# Design review: a nanobody against a DinB-like domain protein

Target, a DinB-like domain-containing protein from Exiguobacterium: MTDWQQALDRHVGVGVRTTRDLIRLIQPEDWDKRPISGKRSVYEVAVHLAVLLEADLRIATGATADEMAQFYAVPVLPEQLVDRLDQSWQYYQDRLMADFSTETTYWGVTDSTTGWLLEAAVHLYHHRSQLLDYLNLLGYDIKLDLFE

Starting nanobody (VHH), the first parent: QVQLQESGGGLVQAGGSLRLSCAASGRTLFLEAMGWFRQAPGKEREFVAAINLDDDSTKYVDSVKGRFTISRDNSKNTVYLEMNSLKPEDTAVYYCGATPLFGRGLESSEAYAYWGQGTQVTVSS

Predicted structure:
Amino acid sequence: MTDWQQALDRHVGVGVRTTRDLIRLIQPEDWDKRPISGKRSVYEVAVHLAVLLEADLRIATGATADEMAQFYAVPVLPEQLVDRLDQSWQYYQDRLMADFSTETTYWGVTDSTTGWLLEAAVHLYHHRSQLLDYLNLLGYDIKLDLFE
Amino acid sequence: QVQLQESGGGLVQAGGSLRLSCAASGRTLFLEAMGWFRQAPGKEREFVAAINLDDDSTKYVDSVKGRFTISRDNSKNTVYLEMNSLKPEDTAVYYCGATPLFGRGLESSEAYAYWGQGTQVTVSS
Repeated sequence: MTDWQQALDRHVGVGVRTTRDLIRLIQPEDWDKRPISGKRSVYEVAVHLAVLLEADLRIATGATADEMAQFYAVPVLPEQLVDRLDQSWQYYQDRLMADFSTETTYWGVTDSTTGWLLEAAVHLYHHRSQLLDYLNLLGYDIKLDLFE
Repeated sequence: QVQLQESGGGLVQAGGSLRLSCAASGRTLFLEAMGWFRQAPGKEREFVAAINLDDDSTKYVDSVKGRFTISRDNSKNTVYLEMNSLKPEDTAVYYCGATPLFGRGLESSEAYAYWGQGTQVTVSS
């Protein structure tokens, strides 16, 4: 495993673990709340996070619009979110260890496999921060350790 | 699994205004962006405007900047295109598109997984 593979495995692993911790804190009455008017609900952000690592890599490796529509059609109940997140993490880790010499183009953008892996990591951290802020707006008072 | 319904098209004189609406229904929770494209007879479909549903950032084709505004209803899955100072060259069928992909390549029709049926806008001289 190369240095960059080890770094991504560790940092995305932290992102996944801390996302899992946030999901486990969500109270049953809060799933449908929209802390910011006109934006996603708590549930909607959480389910987005749960599929994100897998979805981004499927898109980056050539999934068609129809395939992604089918991917997103599968419902994920709140009690399934942690398992779904861990499934996405496994999907990501499997690709992290694969051969990465190939460039791909999807939906008008071309990048290397390393580029796509980094983008998914950034995307995960973006929405994790969104979920953290949502829960703190609801009064959870969470202090997240960003690097452990 | 997402249905898009455009409305608000019609006939207007040059210099006039129209407001297009696009309502999204179905499994909309994964949508990341919505946009407007248009197609004049004998031409390829061209990008008009897009809005990122996460942060409300917008993008426009140069020919409509300052005249068109894309926005959304904070409480609904509805996106609007306010069209002012309309010109005969704005005449086209306007299509609403939506995508579950994070904010990528929104100027390309290939970025959009779902499409509406289109609404006709005709600007007379």

Every structure and outcome below is computed by a structure prediction model; none has been measured in an assay. Residues are numbered sequentially along each chain, so the nanobody's numbers do not follow an antibody scheme.

The site is a mostly helical face of the target, edged by loops and a short strand. Its nonpolar parts include Val47, Val51, Ile59, Ala65, Met68, Tyr72, Trp107 and Trp116. Among these sit charged and polar residues: Lys39, Arg40, Glu44, Asp111, Glu119, and the histidines 48, 123, 126 and 127.

In the starting model, the binder's CDR1 lies along the helices, with Phe30 against target Val47, Val51 and Tyr72, and Glu32 in a salt bridge with target Arg40. In CDR2, Asp54 hydrogen-bonds to target His126 and Gln130, while Asp56 pairs with target Lys39. CDR3 brings Leu101 to target Ile59 and Trp107, Phe102 to target His123, and Arg104 to target Glu119. Each candidate below changes the parent, meaning the best design so far, and replaces it only if it is predicted to be better.

1. Leu29Asp + Asp54Glu, two replacements in CDR1 and CDR2, have a neutral predicted effect, and the parent stays. Leu29 touches target Glu44 and makes a backbone hydrogen bond to target Arg40. Asp29 still touches Glu44, but that hydrogen bond is gone. Glu54 keeps the hydrogen bonds to target Lys39 and His126, loses the one to Gln130, and gains a salt bridge with Arg40. A plausible reading is that the new ion pair offsets the cost of placing an acid beside Glu44, though the pair of edits cannot show this.

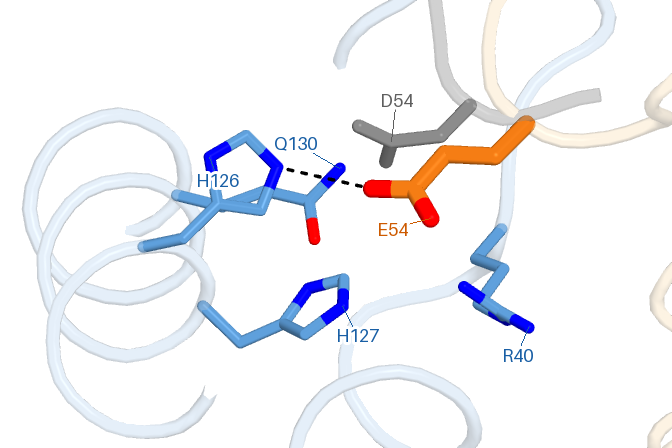
Asp54Glu in the binder, with the old side chain gray, the new one orange, and target residues Arg40, His126, His127 and Gln130 blue. Dashes in these pictures mark polar contacts in a single prediction; some don't hold up in repeat predictions, and the text doesn't count them.

2. Phe30Leu + Arg104Trp pairs a CDR1 replacement with one in CDR3. The modelled interface deteriorates, so the parent is kept. Phe30 rests against target Val47, Val51 and Tyr72; the smaller Leu30 retains only Tyr72. Arg104 touches target Val109 and Trp116 and forms a salt bridge with Glu119, whereas Trp104 keeps Trp116 alone. The lost nonpolar contact and the lost charge pairing may both contribute, and this candidate does not separate them.

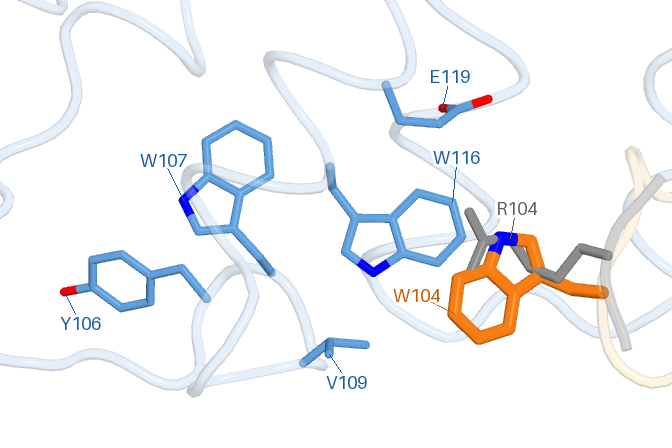
Arg104Trp in the binder, shown with target residues Tyr106, Trp107, Val109, Trp116 and Glu119.

3. With Leu29Ile + Asn52His, in CDR1 and CDR2, the predicted effect is positive, and this candidate becomes the parent. The contacts do not explain the gain. Ile29 does what Leu29 did, touching target Glu44 and making a backbone hydrogen bond to Arg40, and residue 52 has no steady target contact before or after. Neither replacement can be credited on its own.

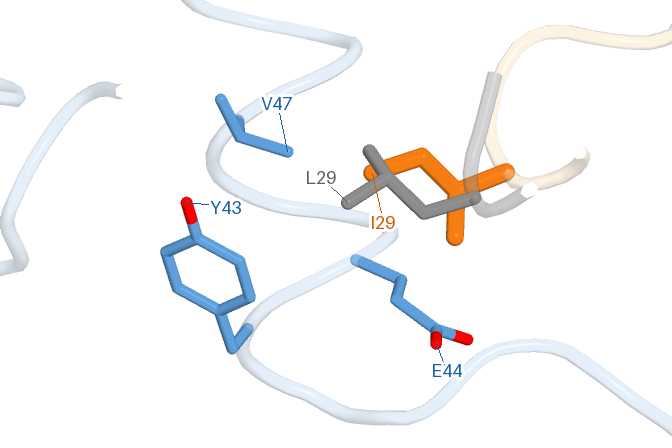
Leu29Ile in the binder, shown with target residues Tyr43, Glu44 and Val47.

4. Phe102Ala + Tyr114Arg, both in CDR3, give a negative predicted effect, and the parent holds. Phe102 lies against target His123 and His126; Ala102 only grazes His123 and target Asp56. Tyr114 had little contact, near target Ala69, while Arg114 forms a salt bridge with target Asp66. The new ion pair evidently does not rescue the candidate, perhaps because so much aromatic surface is lost at 102.

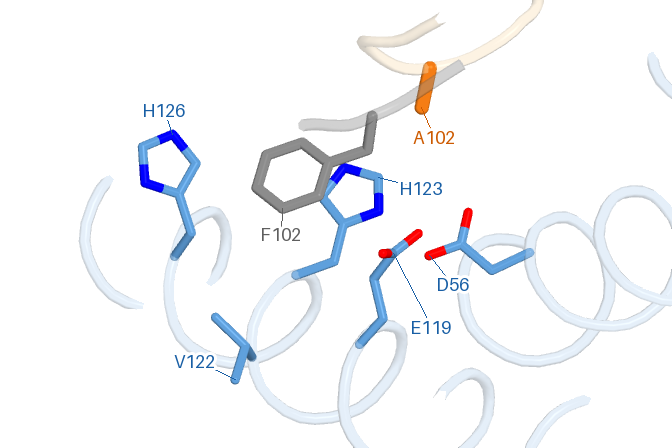
Phe102Ala in the binder, shown with target residues Asp56, Glu119, Val122, His123 and His126.

5. Glu32Tyr + Asp54Glu + Arg104Phe spreads three replacements over the three CDRs, and the modelled interface deteriorates; the parent remains. Glu32 hydrogen-bonds to target His48 and His123, but Tyr32 merely rests against His48. Glu54 holds the salt bridge with target Arg40 and gains a hydrogen bond to Lys39, yet loses those to His126 and Gln130. Arg104 gives up salt bridges with target Asp111 and Glu119, and Phe104 finds no steady contact. The shared theme is lost polar and charged pairing, which may explain the decline without assigning it to one position.

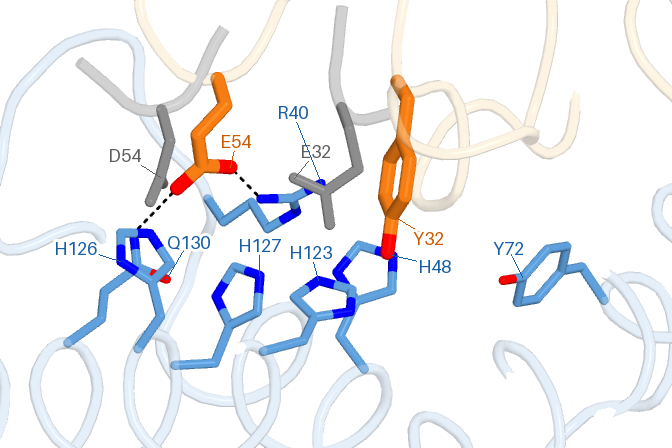
Asp54Glu and Glu32Tyr in the binder, shown with target residues Arg40, His48, Tyr72, His123, His126, His127 and Gln130.

6. Asp54Thr is a single CDR2 replacement, and its predicted effect is negative. The parent is unchanged. Asp54 has a salt bridge with target Arg40 and hydrogen bonds to His126 and Gln130. Thr54 has none of these and only touches His126 and His127. Since threonine carries no charge, it cannot replace the ion pair with Arg40, which probably accounts for at least part of the loss.

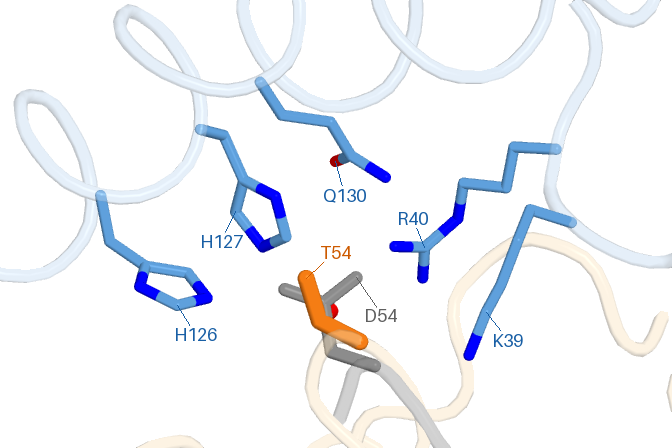
Asp54Thr in the binder, shown with target residues Lys39, Arg40, His126, His127 and Gln130.

7. Phe30Gly + Asp54Val + Phe102Leu strikes CDR1, CDR2 and CDR3 together, and the modelled interface deteriorates sharply. The parent stays. In the parent, Phe30 covers target Val47, His48, Val51 and Tyr72, Asp54 pairs with Arg40, and Phe102 meets His123 and His126. The model does not place the altered binder reliably, so no new contacts can be read from it. Removing two aromatic rings and a charge at once is a likely cause, but the shares are unknown.

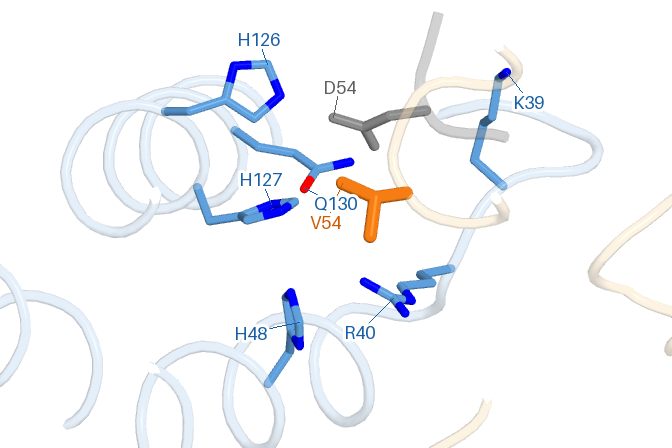
Asp54Val in the binder, shown with target residues Lys39, Arg40, His48, His126, His127 and Gln130.

8. Arg27Leu + Leu53Glu + Phe102Val has a negative predicted effect, and the parent is retained. Arg27 hydrogen-bonds to the backbone of target Tyr72 and touches Ala73; Leu27 keeps only Ala73. Residue 53 has slight contact either way, moving from target Lys39 to Arg40. Val102 just grazes target Asp56, Ile59 and His123, where Phe102 had lain against His123 and His126. The binder also shifts in the model, so the loss cannot be tied to one replacement.

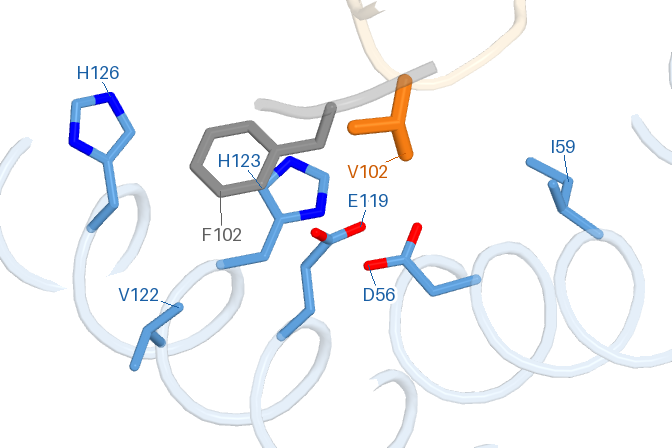
Phe102Val in the binder, shown with target residues Asp56, Ile59, Glu119, Val122, His123 and His126.

9. Phe30Trp + Asp54Glu + Phe102Tyr leaves the prediction level with the parent, which therefore stays. Trp30 covers the same target residues as Phe30, namely Val47, His48, Val51 and Tyr72, and adds a hydrogen bond to the backbone of Tyr72. Glu54 keeps the salt bridge with target Arg40 and the hydrogen bond to Gln130, but not the one to His126. Tyr102 still rests against His123. Backbone hydrogen bonds from Ile29 and Leu31 to Arg40 disappear. All three replacements preserve the aromatic or acidic character of the original, which may be why the set is tolerated.

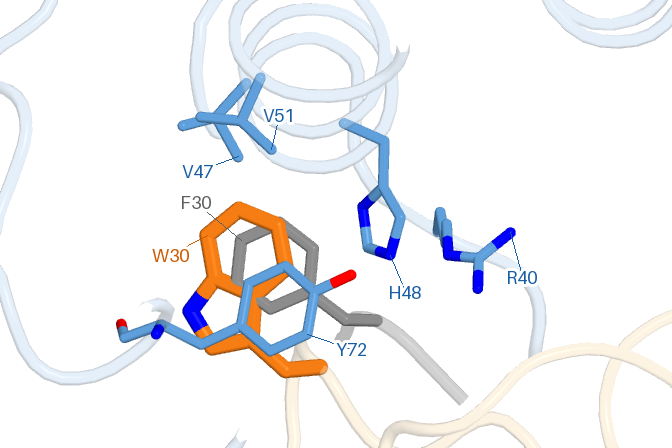
Phe30Trp in the binder, shown with target residues Arg40, Val47, His48, Val51 and Tyr72.

10. Phe102Val, tested alone in CDR3, gives a negative predicted effect, and the parent is kept. The phenylalanine lies against target His123 and His126, while Val102 makes only slight contact with His123 and Tyr106. Elsewhere, Glu32 loses its hydrogen bond to His123. Valine is smaller and has no aromatic ring, so it probably covers these histidines less well.

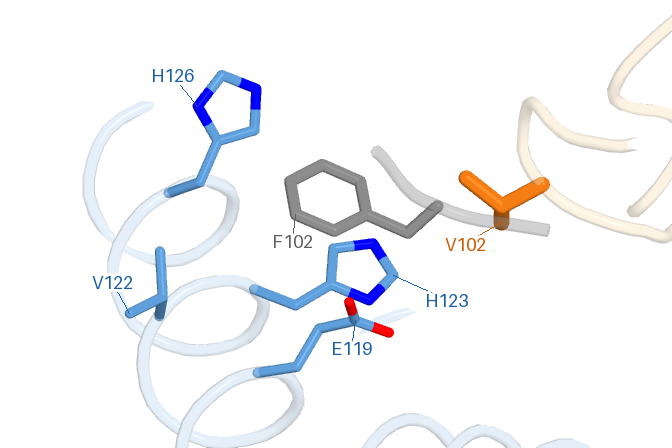
Phe102Val in the binder, shown with target residues Glu119, Val122, His123 and His126.

11. Glu110Lys + Ala113Phe, two CDR3 replacements, produce no clear predicted change, and the parent stands. Glu110 touches target Gly108, but Lys110 has no steady contact. Ala113 rests against target Ala65 and Trp107; Phe113 keeps Ala65, adds Ile59 and Met68, and loses Trp107. A backbone hydrogen bond between Ala111 and Trp107 also goes. The larger nonpolar side chain may suit this patch, with its gain balanced by losses nearby.

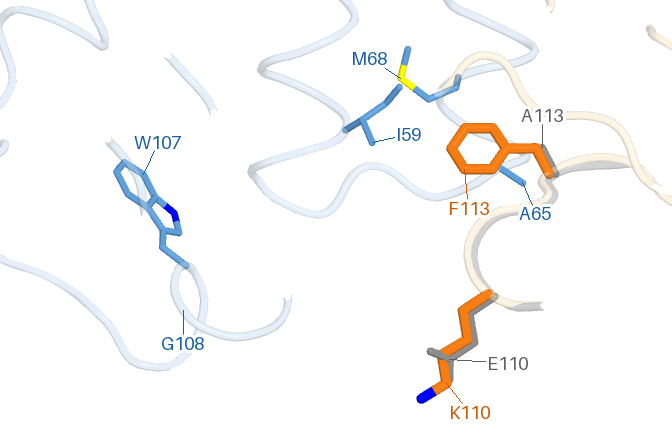
Ala113Phe and Glu110Lys in the binder, shown with target residues Ile59, Ala65, Met68, Trp107 and Gly108.

12. Arg104Pro, a lone CDR3 replacement, is predicted to be about equal to the parent, which is retained. Arg104 forms salt bridges with target Asp111 and Glu119 and touches Val109. Pro104 has only slight contact with Val109 and Glu119. Phe102 gains contact with target Val122, but the contacts do not fully explain why losing two ion pairs costs so little.

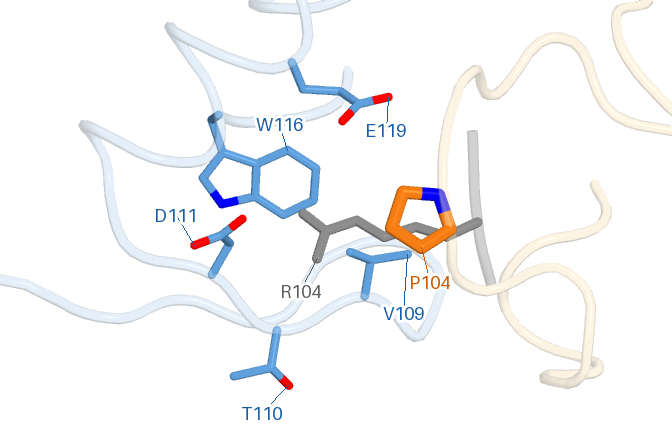
Arg104Pro in the binder, shown with target residues Val109, Thr110, Asp111, Trp116 and Glu119.

13. Pro100Tyr, again a single replacement in CDR3, has a positive predicted effect and becomes the parent. Pro100 touches target Tyr72 and Trp107. Tyr100 keeps both and reaches Met68 as well. The larger aromatic side chain probably covers more of this nonpolar patch, and with no other edit present the gain belongs to this position.

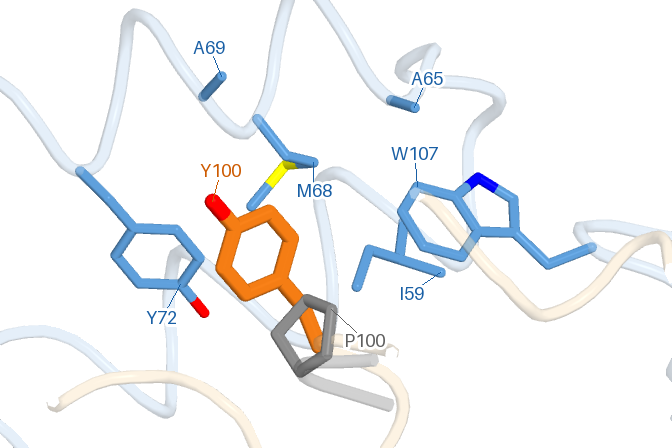
Pro100Tyr in the binder, shown with target residues Ile59, Ala65, Met68, Ala69, Tyr72 and Trp107.

14. Ile29Phe + Ser108Asp joins a CDR1 replacement to one in CDR3, and the modelled interface deteriorates. The parent stays. Phe29 retains the backbone hydrogen bond to target Arg40 and the contact with Glu44, and adds Val47. Asp108 sits more closely against target Gly108 than Ser108 did. On contacts alone this should not be worse, so the cause remains open.

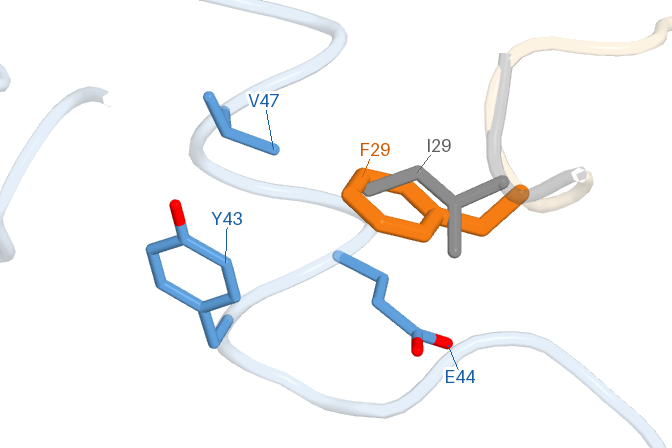
Ile29Phe in the binder, shown with target residues Tyr43, Glu44 and Val47.

15. Arg27Ile + Ile29Phe + Ala113Phe improves the modelled interface, and the candidate becomes the parent. Ile27 gives up the hydrogen bond to the backbone of target Tyr72 and rests against Ala73. Phe29 again adds Val47 to its contacts with Glu44 and Arg40. Phe113 touches target Ile59, Ala65, Met68 and Trp107, where Ala113 reached only Ala65 and Trp107. Glu32, itself unchanged, gains a salt bridge with Arg40 and a hydrogen bond to His127. Added nonpolar contact is a reasonable explanation, but the three replacements share the credit.

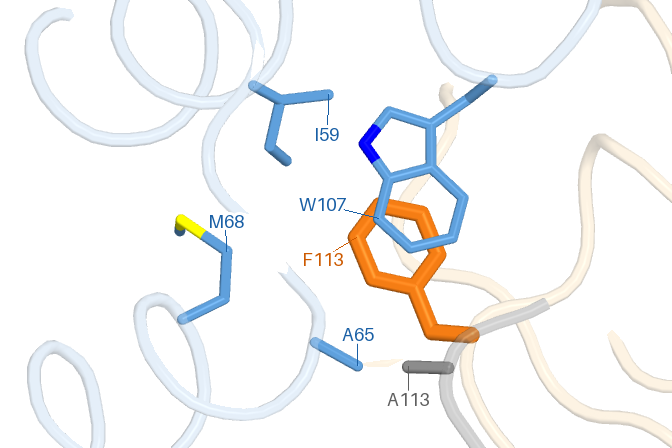
Ala113Phe in the binder, shown with target residues Ile59, Ala65, Met68 and Trp107.

16. Phe29Asp + Phe102Glu + Glu110Asn has a strongly negative predicted effect, and the parent is kept. Phe29 touches target Glu44 and Val47, whereas Asp29 places a like charge near Glu44 and loses the backbone hydrogen bond to Arg40. Glu102 hydrogen-bonds to target His123 and His127 but no longer touches His126. Asn110 has no steady contact. Repulsion at Glu44 and the loss of two aromatic side chains may both contribute, in unknown shares.

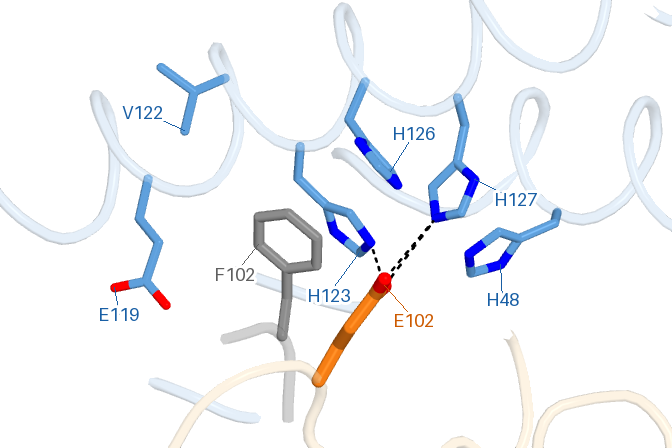
Phe102Glu in the binder, shown with target residues His48, Glu119, Val122, His123, His126 and His127.

The best design overall is candidate 15, predicted to be far better than the starting nanobody. It carries Arg27Ile, Leu29Phe, Asn52His, Pro100Tyr and Ala113Phe relative to the start.

Final design: QVQLQESGGGLVQAGGSLRLSCAASGITFFLEAMGWFRQAPGKEREFVAAIHLDDDSTKYVDSVKGRFTISRDNSKNTVYLEMNSLKPEDTAVYYCGATYLFGRGLESSEAYFYWGQGTQVTVSS

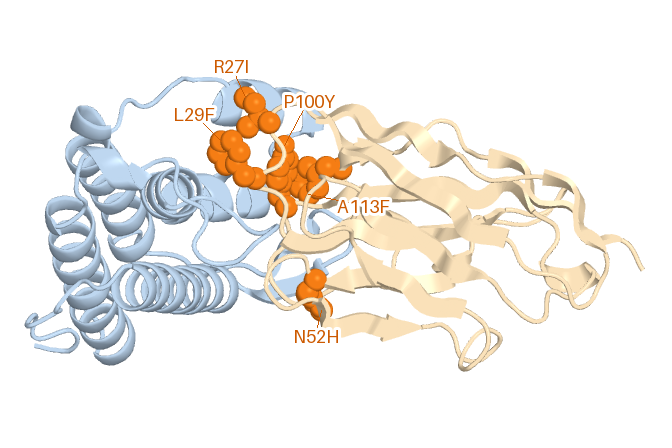
The whole final complex, with the target pale blue, the binder pale orange, and the side chains that differ from the start shown as orange spheres.

## What this target wants from a binder

The predictions favor an aromatic side chain at binder position 102, facing target His123 and His126. Valine alone is worse there, and the candidates with alanine, leucine or glutamate also decline, though each of those has other edits. Tyrosine appears in a candidate that holds level. Position 30 seems similar: phenylalanine covers target Val47, His48, Val51 and Tyr72, tryptophan appears in a level candidate, and leucine and glycine appear only in declining ones.

Position 54 favors an acid that can pair with target Arg40. Threonine alone is worse, and valine belongs to a sharply worse set. Glutamate looks like a possible substitute, being level in two combinations and worse in a third that also changes positions 32 and 104. Glu32 faces Arg40 and the histidines, and its one replacement, by tyrosine, sits in that same declining set, so keeping the acid is the cautious choice.

The patch formed by target Ile59, Ala65, Met68, Tyr72 and Trp107 favors larger nonpolar or aromatic side chains. Tyr100 has the clearest support because it was tested alone. Phe113 is less certain, level in one combination and better in another. At position 29, a nonpolar side chain near target Glu44 and Val47 looks preferable to aspartate, but phenylalanine there has both a better and a worse result, always with companions.

Some contacts matter less than they appear to. Arg104 forms salt bridges with target Asp111 and Glu119, yet proline alone is predicted to do about as well. Arg27 can be given up in at least one improved combination. The main things to avoid are shrinking the side chain at 102, removing the charge at 54, and relying on a new polar contact to repay lost aromatic cover.